Q: What surface does the binder cover on this target, a group-specific protein from Bacillales?

A: It covers one face of a long helix, the loop after it, and a neighboring patch of strands and helix, where hydrophobic side chains lie among charged ones. All structures here are computed, and each verdict on binding is a prediction from a modeled interface, not a measurement.

Q: Here is the target sequence: MFDIKIDERKIEELFLKELRKRLDQIEQRKTFWDMKELCKQTSMSENTIKEKFFYDERFPKYKIGGKWYFPVLEAESFLLMWIKEQ

And here is the starting minibinder, 91 residues in two helices: SNNDKKESKKLIKALTKMIVITEKQIVVAEKKYEKAFDAVIKAIDAGDSKKDKKKAKKKEKKHNKRFIRLEKLQAILELQKQFLALVLAAQ

The predicted pose of the binder on its target:
Amino acid sequence: MFDIKIDERKIEELFLKELRKRLDQIEQRKTFWDMKELCKQTSMSENTIKEKFFYDERFPKYKIGGKWYFPVLEAESFLLMWIKEQ
Amino acid sequence: SNNDKKESKKLIKALTKMIVITEKQIVVAEKKYEKAFDAVIKAIDAGDSKKDKKKAKKKEKKHNKRFIRLEKLQAILELQKQFLALVLAAQ
């Protein structure tokens, strides 16, 4: 069924497909999350976020025009640190 | 075969070189991202006038551009390393 040459070509094809998929998804990203997106990314409700970490002084949040926005890379970095403390 | 081993070694060398190049590109992209992030935050803090909001929007677009570039390079690096690991395991 398989030989080494067929397996390597198939693996390369799958990686190129996965790379294109990831690059396309990244192109659509914005550098800030709103609250709805934060809930989606963490799999938490807004109430849970407010109970757990929203008011932590280290959590990067910015209020712009009455709405909360969260810089993605900085929020991800905070969450990784915060989860290790729990 | 001997030819297959020679082609695999060439692929490994090429992947290793590409990984080093991508790592260097990430260092540069990280610096540019940090500058763009600081500029966005400064623009947000400047105020809410129509002129202030327009400036902040321009900084946000640049920040997003730097974010996308950095994320793409990191994804490329991750997959390059995964592919190299699979090629090495197949030897």

Each round mutates the template, the best design so far, and is compared with it. What does I41L do?

A: Predicted affinity rises, and L41 is kept. This first-helix position rests against target Y62 with either side chain, but binder F37 now reaches Y62 too. Leucine's different branching may let both fit around the ring.

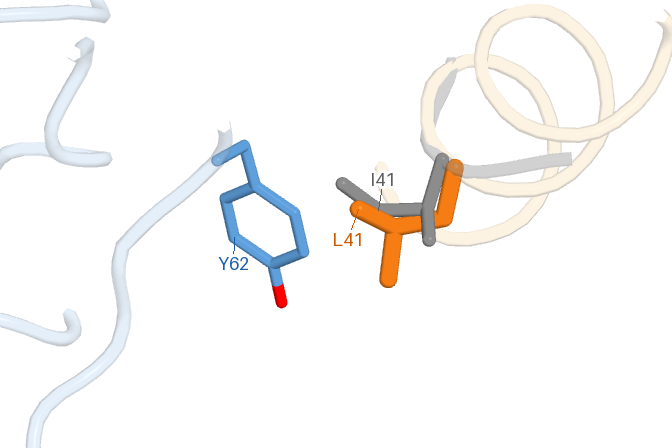
I41L beside target Y62, with the old side chain gray, the new one orange and target residues blue. Only one of the repeated predictions is pictured each time, with dashes for its possible hydrogen bonds; the discussion ignores those that don't recur across predictions.

Q: And L70P, in the second helix?

A: Predicted binding is greatly reduced. L70 only grazes target L73, yet the variant has no reliable docked arrangement. Proline lacks the backbone NH that a helix needs, so it probably distorts the binder.

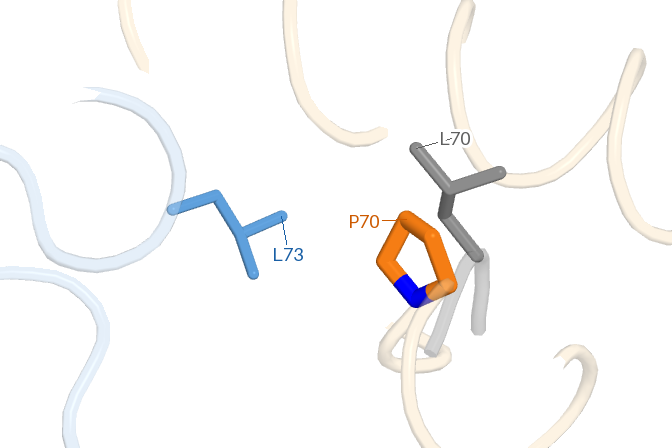
L70P near target L73.

Q: What about N64H?

A: It makes a better predicted binder and enters the template. Both side chains lie against target T31, but the hydrogen bond moves from the backbone of T31 to that of R29. Binder E60 also replaces H63 in bonding to T31, while binder S8 loses its bond to target E8 and F67 its contact with target K30. Histidine's reach may suit this loop better.

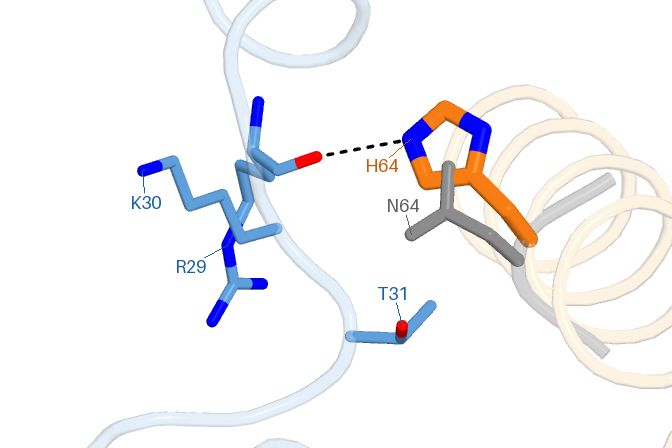
N64H at target R29, K30 and T31.

Q: How does L70M/E71Y/Q80E fare?

A: Predicted affinity falls steeply. M70 settles against target L73, Y71 trades a salt bridge with target R29 for packing and a hydrogen bond, and E80 touches target F15 as Q80 does. A charge beside that ring could be costly, but the contacts single out no culprit.

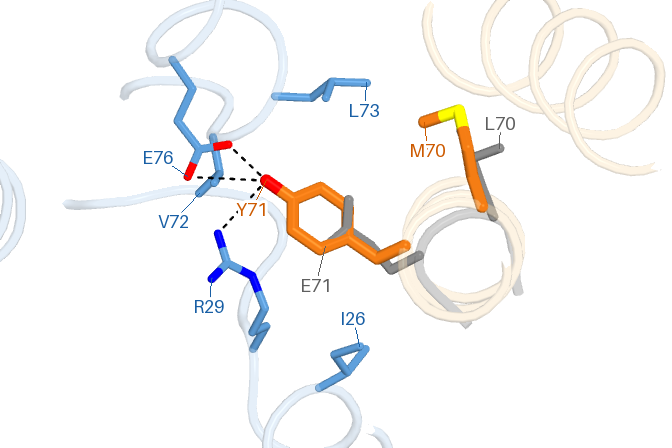
E71Y and L70M among target I26, R29 and L73.

Q: What happens with F83V?

A: Predicted binding is essentially unchanged, so F83 stays. Phenylalanine lies against target I11, L14 and F15, while valine merely brushes I11 and F15. The contacts do not explain why that loss costs so little.

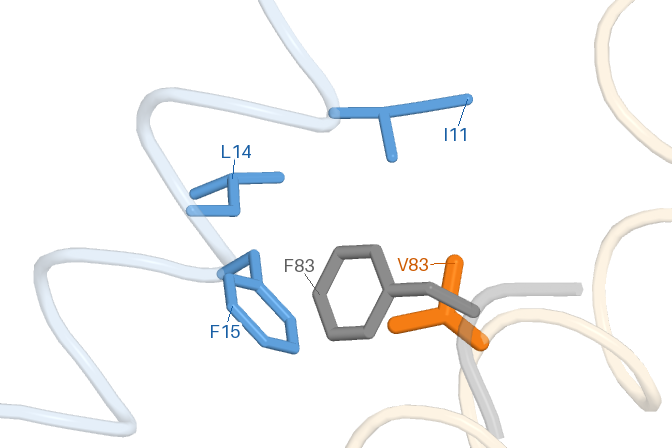
F83V beside target I11, L14 and F15.

Q: And Y33V/E60L/I76A?

A: This is a much poorer predicted binder, with no dependable placement on the target. In the template, Y33 hydrogen-bonds to target E74, E60 bonds to target T31, and I76 contacts target L19. The mutations remove both bonding groups and shorten the isoleucine, so the blame cannot be divided.

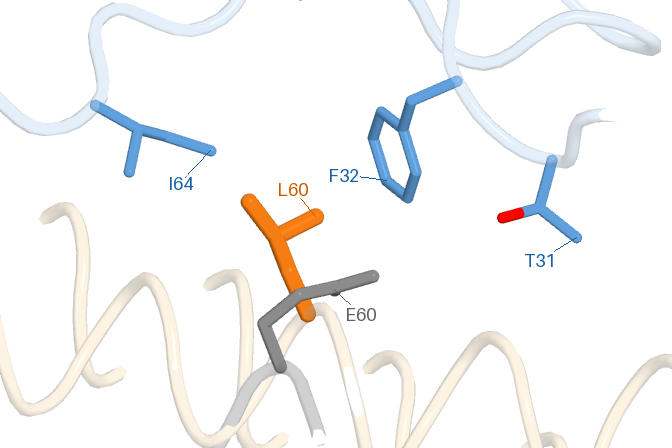
E60L near target T31, F32 and I64.

Q: Does D4E change anything?

A: Predicted affinity holds about level, and D4 remains. Although D4 pairs with target K5 in the starting model, neither acid makes a lasting contact in the present background.

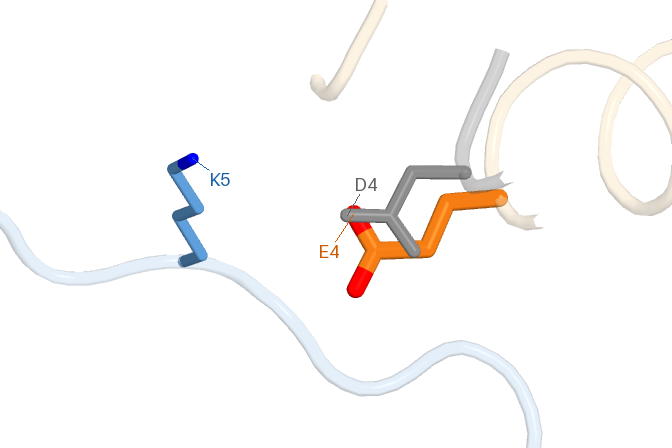
D4E near target K5.

Q: What does Y33F do?

A: Predicted affinity decreases sharply. The ring still meets target L73, but both the packing and the hydrogen bond with target E74 disappear, and binder I68 loses target E27. Only a hydroxyl is removed, which suggests that its bond to the carboxylate anchors the first helix.

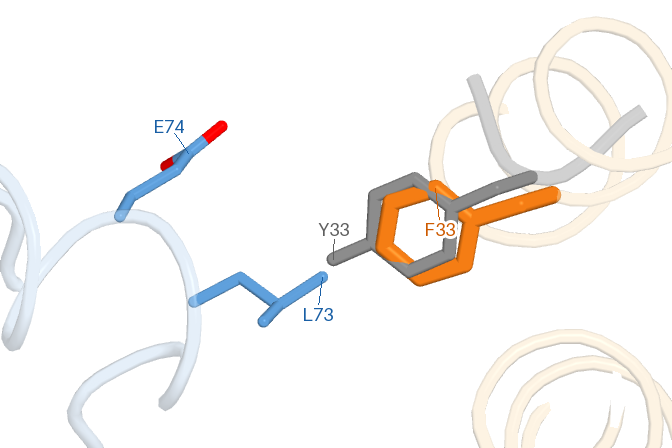
Y33F at target L73 and E74.

Q: And Y33N?

A: Again predicted binding is greatly reduced, now without a trustworthy model of the complex. Asparagine can donate a hydrogen bond, but is probably too short to reach target E74 or cover L73. Tyrosine supplies both ring and donor.

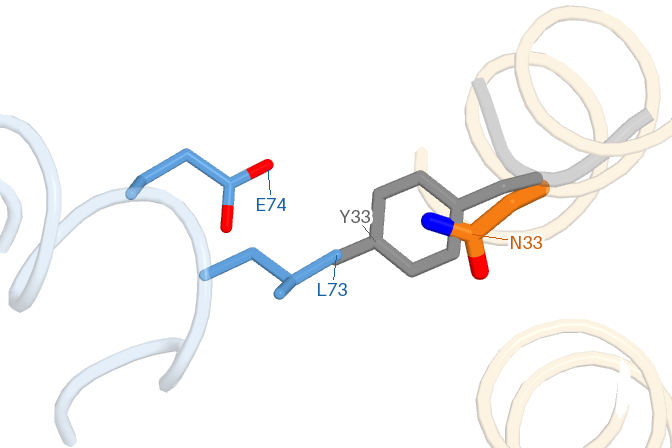
Y33N at target L73 and E74.

Q: What about F83Y?

A: Predicted binding is improved, and Y83 is carried forward. The ring keeps target I11 and F15 and exchanges L14 for E12. Binder S8 regains its bond to target E8, while L79 adds contact with target R22 and L86 with I11. Since valine changes little, the gain may come from a polar-tipped ring suiting this partly charged patch more than from bulk.

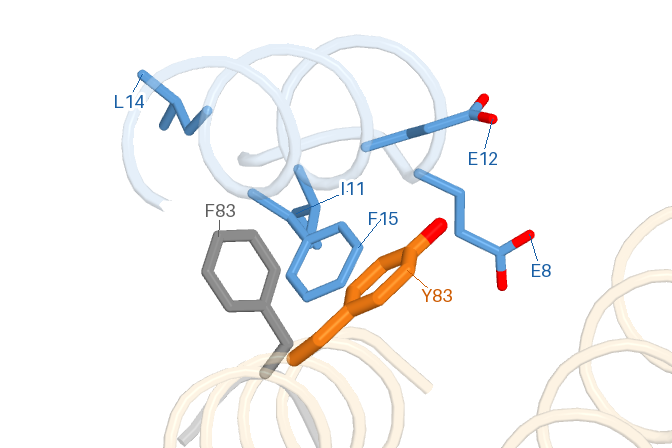
F83Y among target I11, E12, L14 and F15.

Q: How does E71L/L88I/A90N turn out?

A: Predicted affinity increases, and all three join the template. E71 has a salt bridge with target R29 but also sits near the like charge of target E76. Leucine gives up both and nestles against target I26 and R29. Where A90 hardly reaches the target, N90 contacts its K5, I6 and I11 and bonds to the I6 backbone. Position 88 has no persistent contact either way. Relieved repulsion and the new bond are both plausible causes, but neither is tested alone.

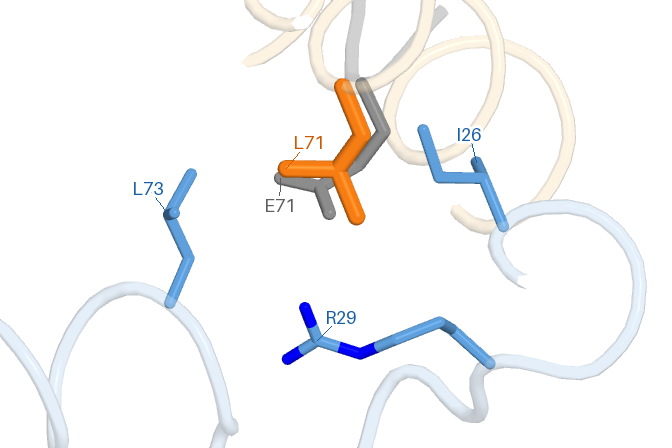
E71L beside target I26, R29 and L73.

Q: And E7L/H63F/I68M?

A: Predicted affinity drops a long way. The new side chains keep the old partners: L7 skims target E8, F63 meets target T31 and F32, and M68 meets target I26 and E27. However, binder E60 loses T31 and F32, and binder F37 loses target E74. The neighbors may be displaced, though by which mutation is unclear.

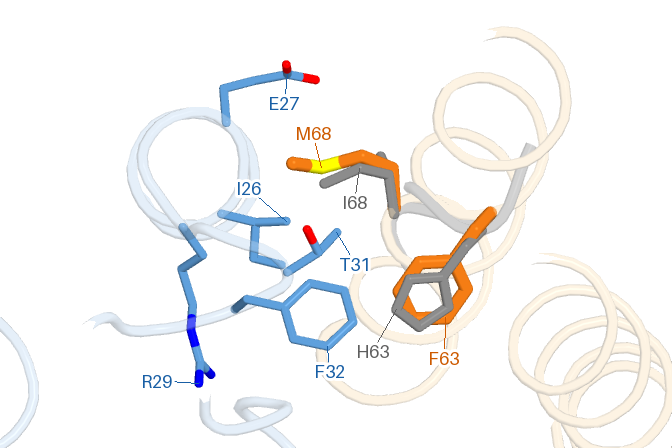
I68M and H63F near target I26, E27, T31 and F32.

Q: What comes of V40F?

A: The result is a far poorer predicted binder, with no convincing docking. V40 makes only glancing contact with target F32, but that need not mean there is spare room. A large ring probably crowds the interface.

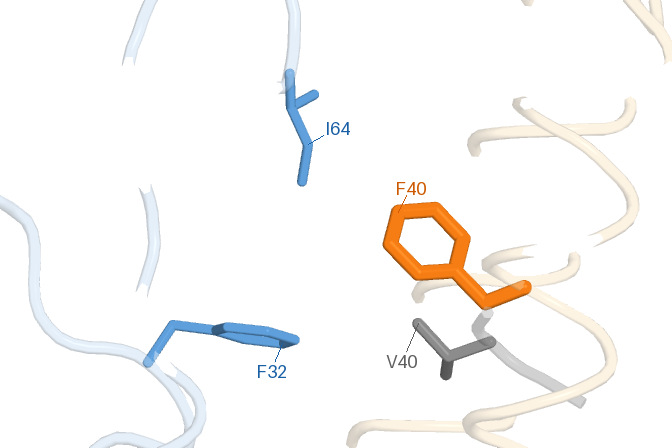
V40F near target F32 and I64, with the variant laid onto the earlier design's pose.

Q: What about L86V?

A: Predicted binding stays much the same, and L86 is retained. Both side chains rest on target I11, so the smaller hydrophobe seems sufficient.

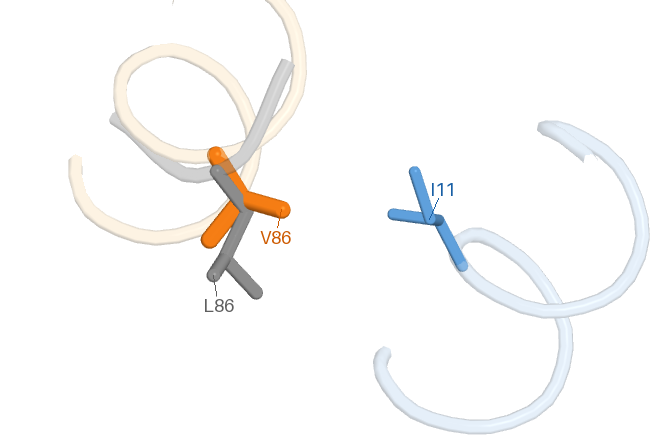
L86V against target I11.

Q: And I44A?

A: Predicted affinity falls. Alanine still touches target I64, and binder V40 gains packing on target F32 and H64 a bond to target T31. But binder E60 loses both those partners, and F37 loses target E74. Isoleucine's bulk may keep this end of the binder seated.

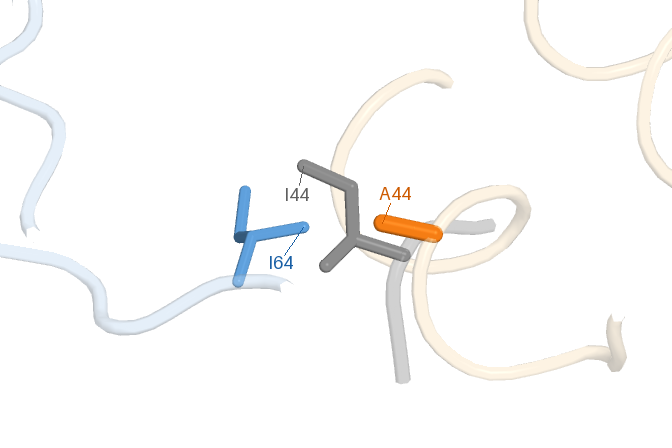
I44A against target I64.

Q: What does V87D do?

A: Predicted binding is severely reduced, and the binder's position becomes uncertain. V87 lies just at the edge of target E8, so aspartate would put one negative charge near another. It also favors helices poorly, which may contribute.

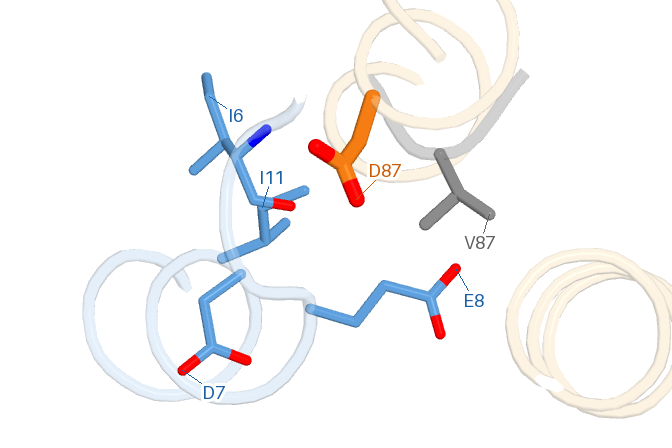
V87D near target D7, E8 and I11, with the variant laid onto the earlier design's pose.

Q: How does F67N/I68N/K72L fare?

A: Predicted affinity decreases drastically, and no credible arrangement emerges. In the template, F67 spans target R29, K30, T31 and L73, I68 covers target I26 and E27, and K72 lies along target L23 and I26 while forming a salt bridge with E27. Two hydrophobes and a charge go together, so their separate costs are unknown.

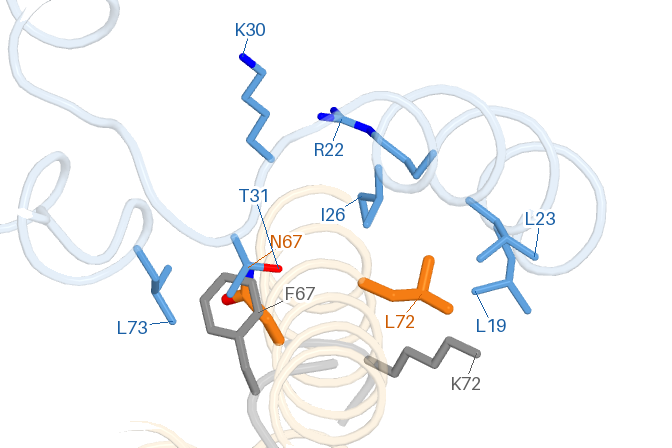
K72L and F67N near target L23, I26, T31 and L73.

Q: And F67S on its own?

A: It is a poorer predicted binder. Serine leaves target R29 and K30 and scarcely reaches T31 and L73. Binder H64 loses its bond to the R29 backbone and I68 its contact with target E27, although V40 gains on target F32. The ring seems to fill the space between the loop and L73, steadying its neighbors.

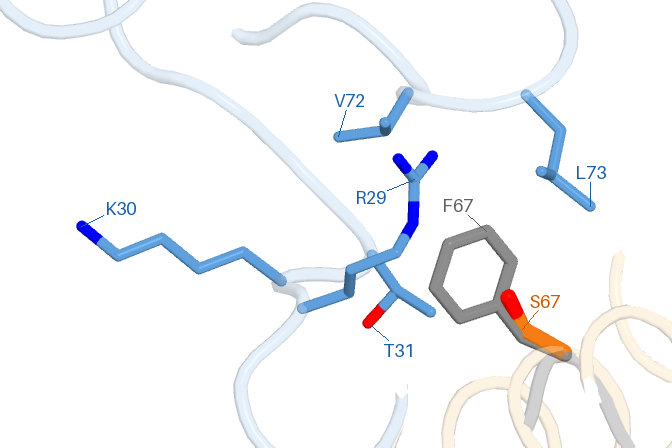
F67S among target R29, K30, T31 and L73.

Q: Which design is best overall?

A: The one carrying I41L/N64H/E71L/F83Y/L88I/A90N. Its interface is confidently modeled, and its predicted binding is greatly improved over the start.

Its sequence is: SNNDKKESKKLIKALTKMIVITEKQIVVAEKKYEKAFDAVLKAIDAGDSKKDKKKAKKKEKKHHKRFIRLLKLQAILELQKQYLALVIANQ

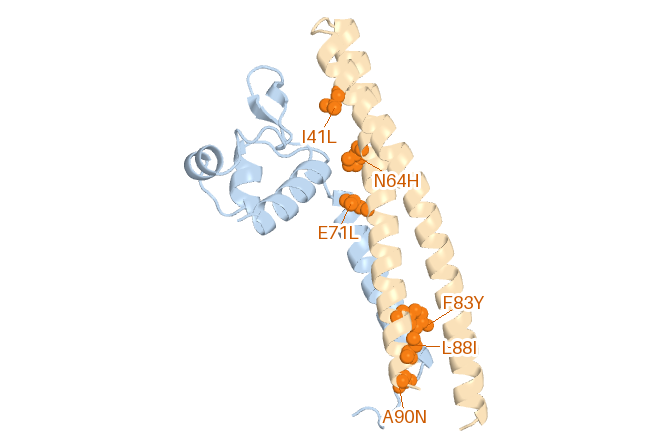
The final complex, with the target pale blue, the binder pale orange and side chains that differ from the start as orange spheres.

Q: So what does this target want from a binder?

A: On the binder's first helix, the predictions favor tyrosine at 33, covering target L73 and bonding to E74. They also favor leucine at 41 beside F37 on target Y62, and a substantial hydrophobe at 44 against target I64.

On the second helix, they favor histidine at 64 bonding to the target's loop backbone, an aromatic ring at 67, and tyrosine at 83 over target I11, E12 and F15. Leucine at 71 and asparagine at 90 are supported only as part of a group. Binder E60, I68 and K72 look worth keeping for their contacts with target T31, I26 and E27, though none is tested alone. Position 86 accepts leucine or valine.

The predictions disfavor losing the hydroxyl at 33 or shrinking 44 or 67. Even positions with little contact have limits: avoid a bulky ring at 40, proline at 70, and aspartate at 87, next to target E8.